Biochemist: What is the target, and where does the binder sit?

Structural biologist: It is an Hpt domain-containing protein from a Flavobacterium species. The binder, a nanobody, sits on a mostly helical surface of mixed hydrophobic and charged side chains. The structures and binding effects we discuss are all computed, not measured.

Biochemist: The target sequence is: MAINYNLAKVFALADGDTDFVLKIARIFVEDVPKDLKELEKAIKQKKYEEAFLFAHKIKPSLELFGMLITHDDIILIESWAQLKGKRKEIAATFDSIKIQIGKAIKEIKKDYSIQ

The starting nanobody, our initial working design, is: QVQLVESGGGLVQAGGSLRLSCAASGNINGPFIVGWYRQTPGSQRELVATIGSPKNKKAGNTNYVDSVKGRFTISGDNAKNTVYLQMSSLKPEDTAVYYCNLWVVNVDRRTISYYWGQGTQVTVSS

Predicted structure:
Amino acid sequence: MAINYNLAKVFALADGDTDFVLKIARIFVEDVPKDLKELEKAIKQKKYEEAFLFAHKIKPSLELFGMLITHDDIILIESWAQLKGKRKEIAATFDSIKIQIGKAIKEIKKDYSIQ
Amino acid sequence: QVQLVESGGGLVQAGGSLRLSCAASGNINGPFIVGWYRQTPGSQRELVATIGSPKNKKAGNTNYVDSVKGRFTISGDNAKNTVYLQMSSLKPEDTAVYYCNLWVVNVDRRTISYYWGQGTQVTVSS
């Protein structure tokens, strides 16, 4: 039972193709953590254009996987980057995103037997 | 790169009808879902209807929120890269800016993308 993600949109796209679902799950598990590391680095270095870029890149995956609260939080990161905010304003938001993505990835790996 | 342009909004009396269009420019490579959302000032965008186009079917799976079931119909025209929202029996509470949203997944290129249009105003007078 998945608490931290929802694949209803992926199932609608897949139309019974379980290999397609697995491929999408692998993309999330493999690519989102890499982008999240780059986002964290950009926030710490106040590289606002890079922070926006990586937040923007992660954003569609969060909504596709039904992580709607985390998706709202990533939008706050985008806004922070556009407004060139202070790191302390966004640190808690980023920490929450990191935790929620980590929980979702653990569940997806278990549910789809991904290492 | 995909651009979405909504059209078909306007002013209409309660009980009337409008047909919104969402035209996509560019190539859509892979399975996709189009959604119509609406937003009033000071509120979050709310989902209205979706249509998905699975790999092997022309007609996609449709879903509607309860408040529009029986009044709105979402449909697609793949030849024109356009999705429509036929709105009937319109009520003043349907007044909003309507946005279309497109999801495209390409597993070979490992891309997950979504796009938003700029919106079209629908105003329903009593």

Numbering runs sequentially along each chain, without an antibody scheme. What does the nanobody mutation I112R do?

Structural biologist: I112, in CDR3, rests against the target's P60, S61 and L64. The variant comes out far behind in the prediction, with no reliable binding pose. A long, charged side chain probably suits this largely nonpolar patch poorly.

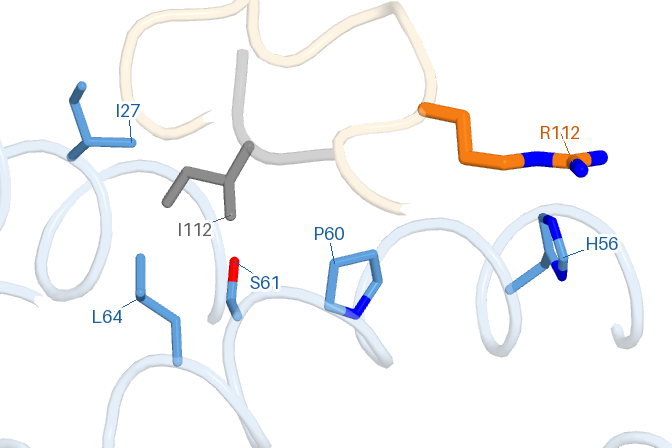
I112R is overlaid on the earlier pose near P60, S61 and L64, with the old side chain gray, the new one orange and target residues blue. These views use one predicted model apiece and draw its polar contacts as dashes; only those that persist from model to model count as bonds in the text.

Biochemist: What about P54D, R110N and I112M together?

Structural biologist: P54, in CDR2, touches the target's D15. R110, in CDR3, lies along target I27 and forms salt bridges with E30 and D31, while I112 covers the patch just described. The combination is predicted to impair binding severely, and no convincing pose emerges. Losing the salt bridges or placing an acid beside D15 could each hurt, but their effects cannot be separated.

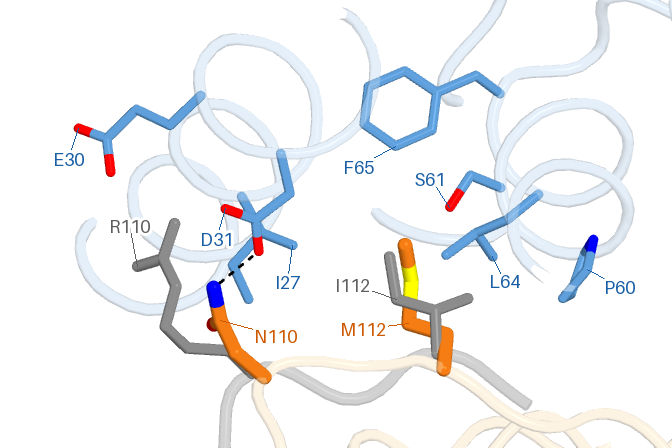
I112M and R110N are shown with target residues including I27, E30, D31, P60 and L64.

Biochemist: And I112S alone?

Structural biologist: It replaces the isoleucine against target P60, S61 and L64, and is computed to be strongly unfavorable. Again the pose is uncertain. Since both small serine and large arginine fare badly, the patch probably needs hydrophobic bulk.

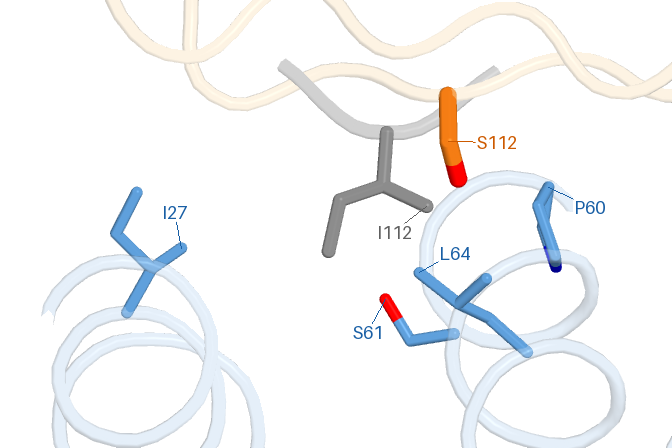
I112S is shown with target I27, P60, S61 and L64.

Biochemist: How does R110F fare?

Structural biologist: The arginine touches target I27 and pairs with E30 and D31. This variant is predicted to bind far more weakly, without a dependable pose. Phenylalanine could cover I27 but cannot pair with the acids, suggesting that the charge matters.

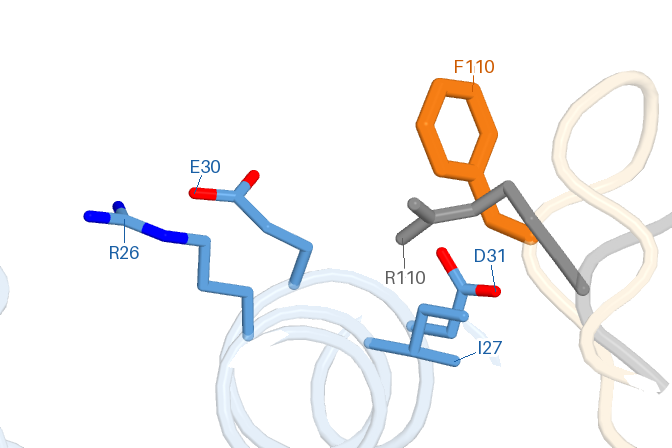
R110F is shown with target R26, I27, E30 and D31.

Biochemist: What happens with Y114E?

Structural biologist: Y114, in CDR3, lies against target K59, P60, E63 and H71, and hydrogen-bonds to H71. The variant comes out far ahead in the prediction and becomes the working design. The pose shifts: nanobody I33 gains contact with target A14 and F20, and nanobody P31 trades F20 for K23, while a couple of CDR3 contacts lapse. The glutamate itself sits near the target's like-charged E63, so its local contacts do not explain the gain.

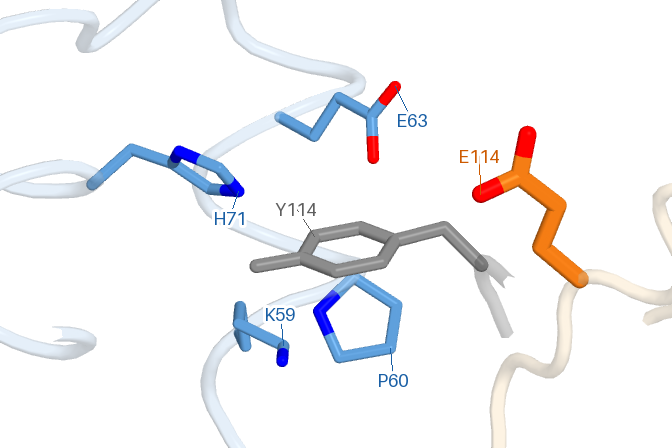
Y114E is shown with target K59, P60, E63 and H71.

Biochemist: What do S53R, W103L and S113G do on that background?

Structural biologist: Neither serine has a steady target contact, while W103, in CDR3, spans target K9, P60, E63 and L64. The set is predicted to improve binding, so all three join Y114E in the working design. L103 keeps contact with E63 and L64, R53 grazes L13, and G113 has no lasting partner.

The pose shifts again. Nanobody I33 leaves A14 and F20 and meets K9, and the framework's Y37 gains hydrogen bonds to target K9 and E63. The smaller leucine may allow this seating, though no mutation can be credited individually.

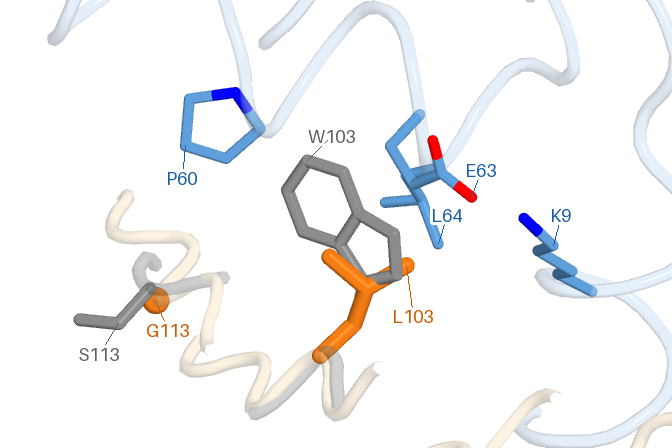
W103L and S113G are shown near target K9, P60, E63 and L64, with the old binder overlaid on the new pose.

Biochemist: What about N101K, L103A and R110W?

Structural biologist: In CDR3, N101 touches target E63, L103 touches E63 and L64, and R110 holds its salt bridges beside I27. This variant falls far behind the working design in the prediction and adopts a different pose. K101 hydrogen-bonds to the backbone of target L13, A103 touches L13, and W110 lies against I27, F28, P60, S61 and F65. The tryptophan's broad contact apparently cannot offset what the three mutations give up, including the salt bridges.

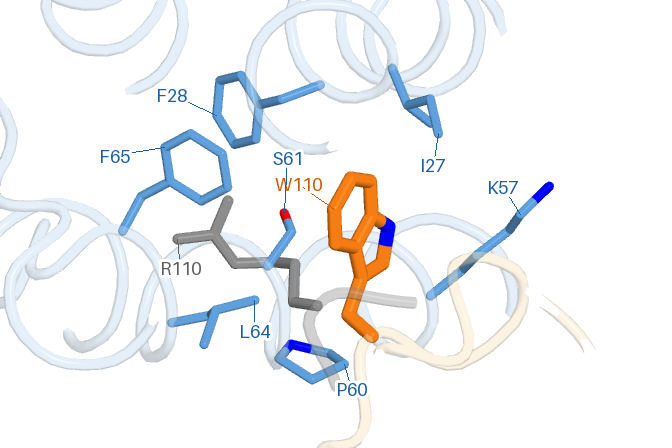
R110W is shown near target I27, F28, P60, S61 and F65, with the old binder overlaid on the new pose.

Biochemist: What does G52F do?

Structural biologist: G52, in CDR2, only brushes target A12. Predicted binding is essentially unchanged, and the working design stays. The ring reaches target K9, A12 and L13, and nanobody V105 gains F20 and I24. However, nanobody Y37 loses its hydrogen bonds and T50 leaves K9, so gains and losses may cancel.

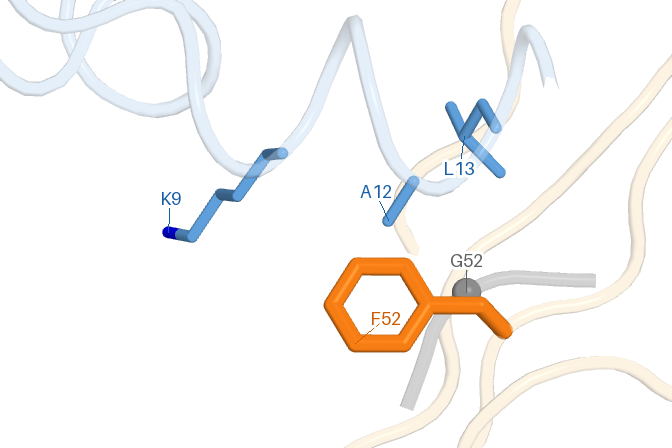
G52F is shown with target K9, A12 and L13.

Biochemist: And P31R, L103I and E114F?

Structural biologist: P31, in CDR1, now grazes target L13 and F20, and L103 touches E63 and L64. In the working design, E114 lies against target P60 and E63 and hydrogen-bonds to H71. The variant comes out about level in the prediction and is not kept.

In a shifted pose, R31 rests on target L13 and F20, hydrogen-bonds to the A14 backbone and forms a salt bridge with D17. I103 and F114 both touch K9 and L64, with F114 also covering P60 and E63, but nanobody Y37 loses its hydrogen bonds. Glutamate at 114 thus appears replaceable, at least in this company.

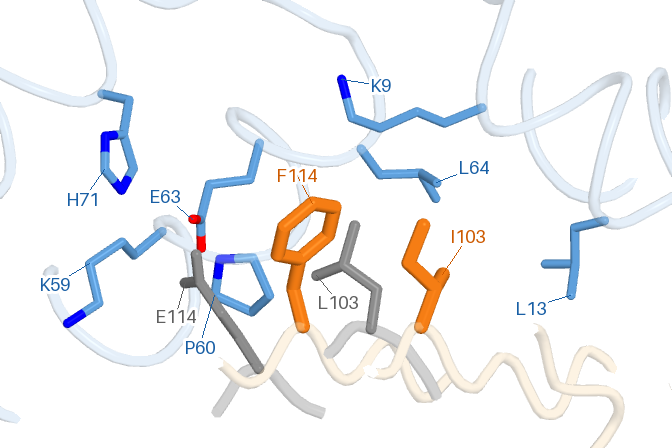
E114F and L103I are shown with target residues including K9, P60, E63, L64 and H71.

Biochemist: How do R53S, R110I and E114S fare?

Structural biologist: R53 skims target L13, R110 pairs with E30 and D31, and E114 touches P60, E63 and H71. The prediction puts this variant far behind, with no trustworthy pose. Losing R110's charge is a plausible cause, but the other mutations may contribute.

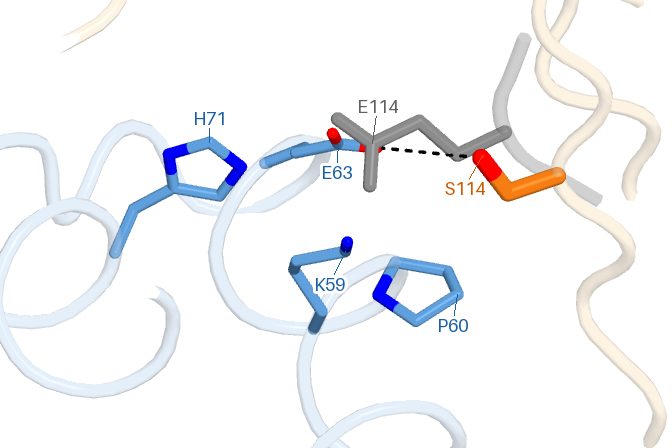
E114S is shown with target K59, P60, E63 and H71.

Biochemist: What about N101R by itself?

Structural biologist: The asparagine sits against target E63. Its replacement is computed to be unfavorable. R101 does form a salt bridge with E63, and nanobody E114 gains one with target K59, but Y37's hydrogen bonds and T50's contact with K9 disappear. The longer side chain may disturb this polar cluster more than the new charge pairs repay.

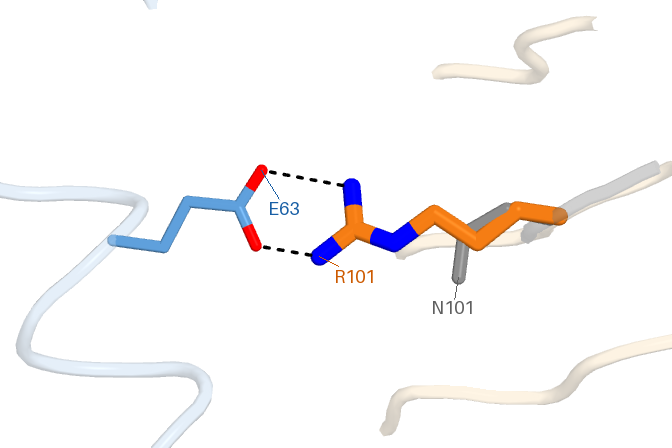
N101R is shown near target E63, with the old binder overlaid on the new pose.

Biochemist: And R110I on its own?

Structural biologist: It removes the arginine that lies along target I27 and reaches E30 and D31. The variant is predicted to bind much more weakly. Isoleucine still touches I27, but the salt bridges are gone, which is good evidence that they are this position's main contribution.

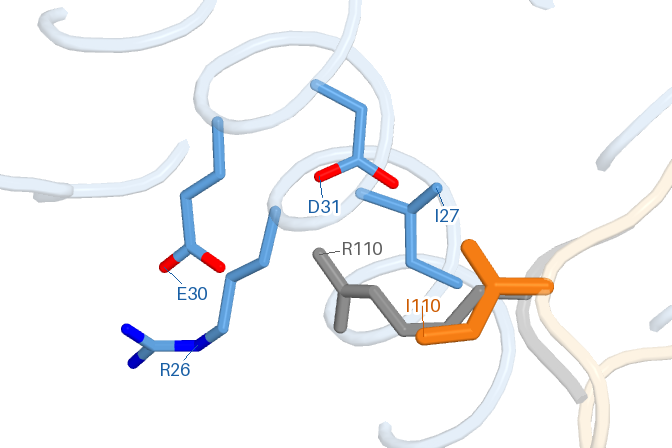
R110I is shown with target R26, I27, E30 and D31.

Biochemist: What happens with T50N, P54A and R110L?

Structural biologist: In CDR2, T50 touches target K9, and P54 touches L13 and D15. R110 pairs with E30 and D31. Together the mutations are predicted to impair binding greatly. N50 and A54 keep only faint contact with those partners, and L110 retains just I27. The missing salt bridges could suffice to explain it, although looser CDR2 packing may add to the loss.

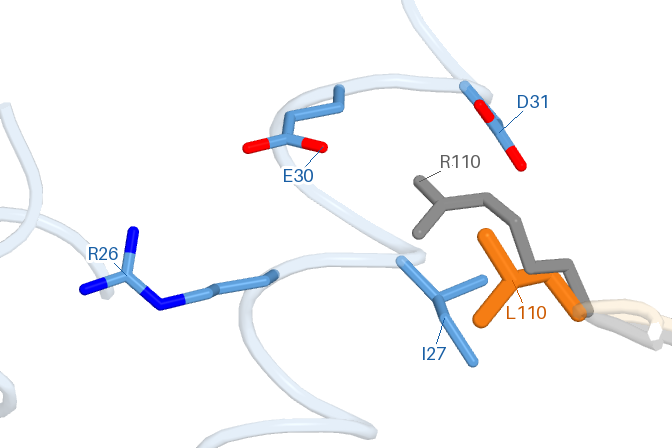
R110L is shown with target R26, I27, E30 and D31.

Biochemist: What about P31S, P54R and K57G?

Structural biologist: P31 lightly touches target L13 and F20, P54 rests on L13 and D15, and the nanobody's K57 forms a salt bridge with D15. Computed binding is about the same, so the working design stands. S31 touches L13 and G57 has no steady contact. R54 lies against target L13 and F20, hydrogen-bonds to the A14 backbone and pairs with D17. One salt bridge to this acidic loop may substitute for another.

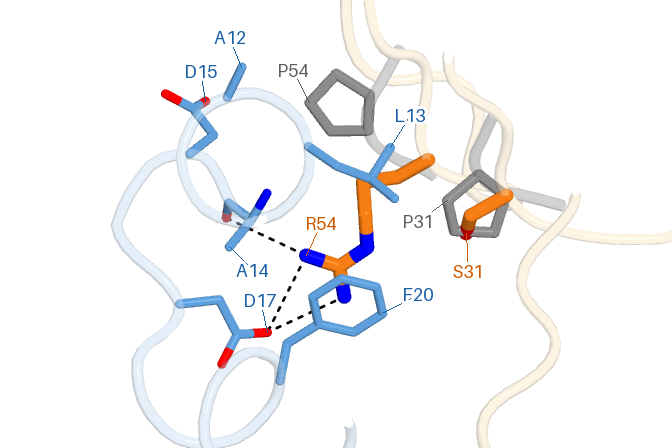
P54R and P31S are shown with target residues including L13, A14, D15, D17 and F20.

Biochemist: And R53S, N101H and V107L?

Structural biologist: R53 grazes target L13, N101 touches E63, and V107, in CDR3, sits on F20, K23 and I24. This variant comes out behind in the prediction. H101 and L107 keep the same partners, while S53 has none. Nanobody V105 trades target L13 for F20 and I24, and nanobody T50 and N61 lose packing against K9 and A12. Larger side chains may unsettle the fit, but the contacts identify no single cause.

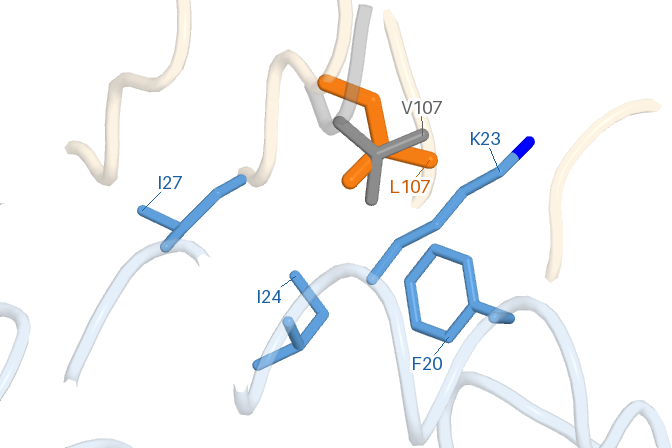
V107L is shown with target F20, K23, I24 and I27.

Biochemist: What does I33E do?

Structural biologist: I33, in CDR1, rests against target K9 and L13. The mutation is computed to be unfavorable. Glutamate forms a salt bridge with K9 but gives up L13. Nanobody Y37 and T50 lose their hold on K9, and N61 loses its hydrogen bond to the target's A12 backbone. Hydrophobic packing seems worth more here than a charge pair.

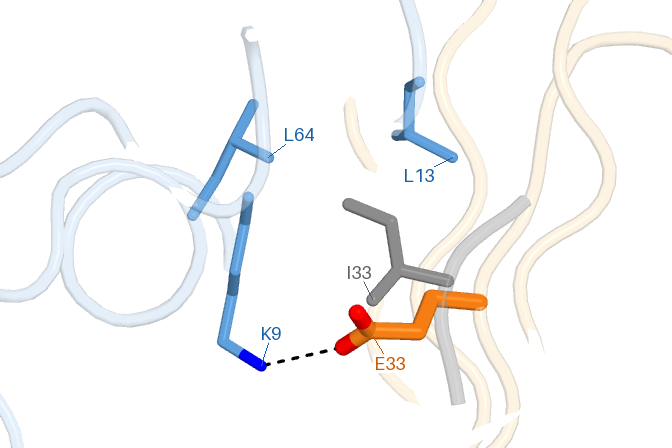
I33E is shown with target K9, L13 and L64.

Biochemist: How about F32Y, L103I and I112V?

Structural biologist: F32, in CDR1, just reaches target L13. L103 touches E63 and L64, and I112 covers P60, S61 and L64. The variant is predicted to bind more weakly. Y32 and I103 keep the same partners, while the shorter V112 loses S61. That fits a need for hydrophobic bulk at 112, though the other mutations could share responsibility.

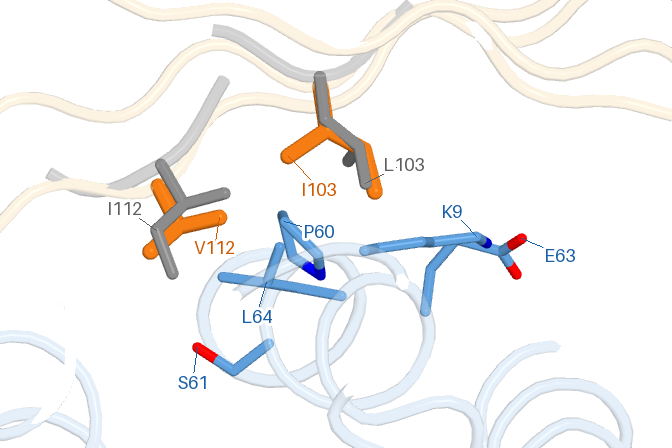
L103I and I112V are shown with target K9, P60, S61, E63 and L64.

Biochemist: Which design is best overall?

Structural biologist: The working design carrying S53R, W103L, S113G and Y114E. It comes out far ahead of the start in the prediction, with a confidently modelled interface. Its sequence is: QVQLVESGGGLVQAGGSLRLSCAASGNINGPFIVGWYRQTPGSQRELVATIGRPKNKKAGNTNYVDSVKGRFTISGDNAKNTVYLQMSSLKPEDTAVYYCNLLVVNVDRRTIGEYWGQGTQVTVSS

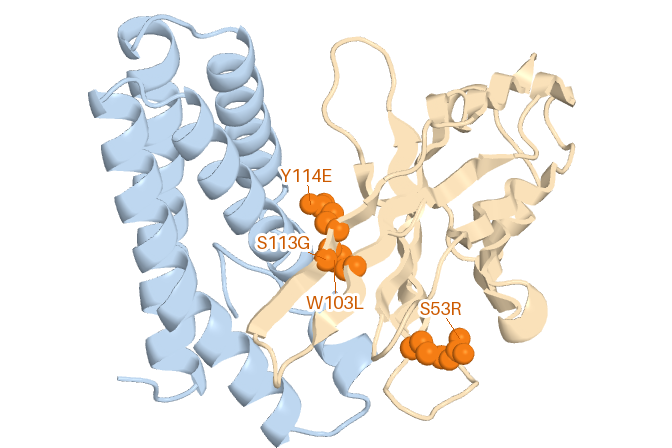
The final complex shows the target in pale blue and the binder in pale orange, with side chains that differ from the start as orange spheres.

Biochemist: So what does this target want from a binder?

Structural biologist: The predictions most clearly favor two CDR3 features: arginine at 110, pairing with target E30 and D31, and isoleucine at 112, covering P60, S61 and L64. They also favor hydrophobic I33 against target K9 and L13, and asparagine over arginine at 101 beside E63. Nanobody V105 and V107 add nonpolar contact along the target's L13, F20 and I24.

Glutamate at 114 is favored over the original tyrosine, for reasons that remain unclear, and leucine at 103 is favored as part of a set. The best model also has framework hydrogen bonds, including Y37 to target K9 and E63, and a basic side chain facing the D15 loop, where alternative arrangements seem tolerated.

The predictions argue against removing the charge at 110, making 112 small or charged, and adding salt bridges at 33 or 101 at the expense of the surrounding fit.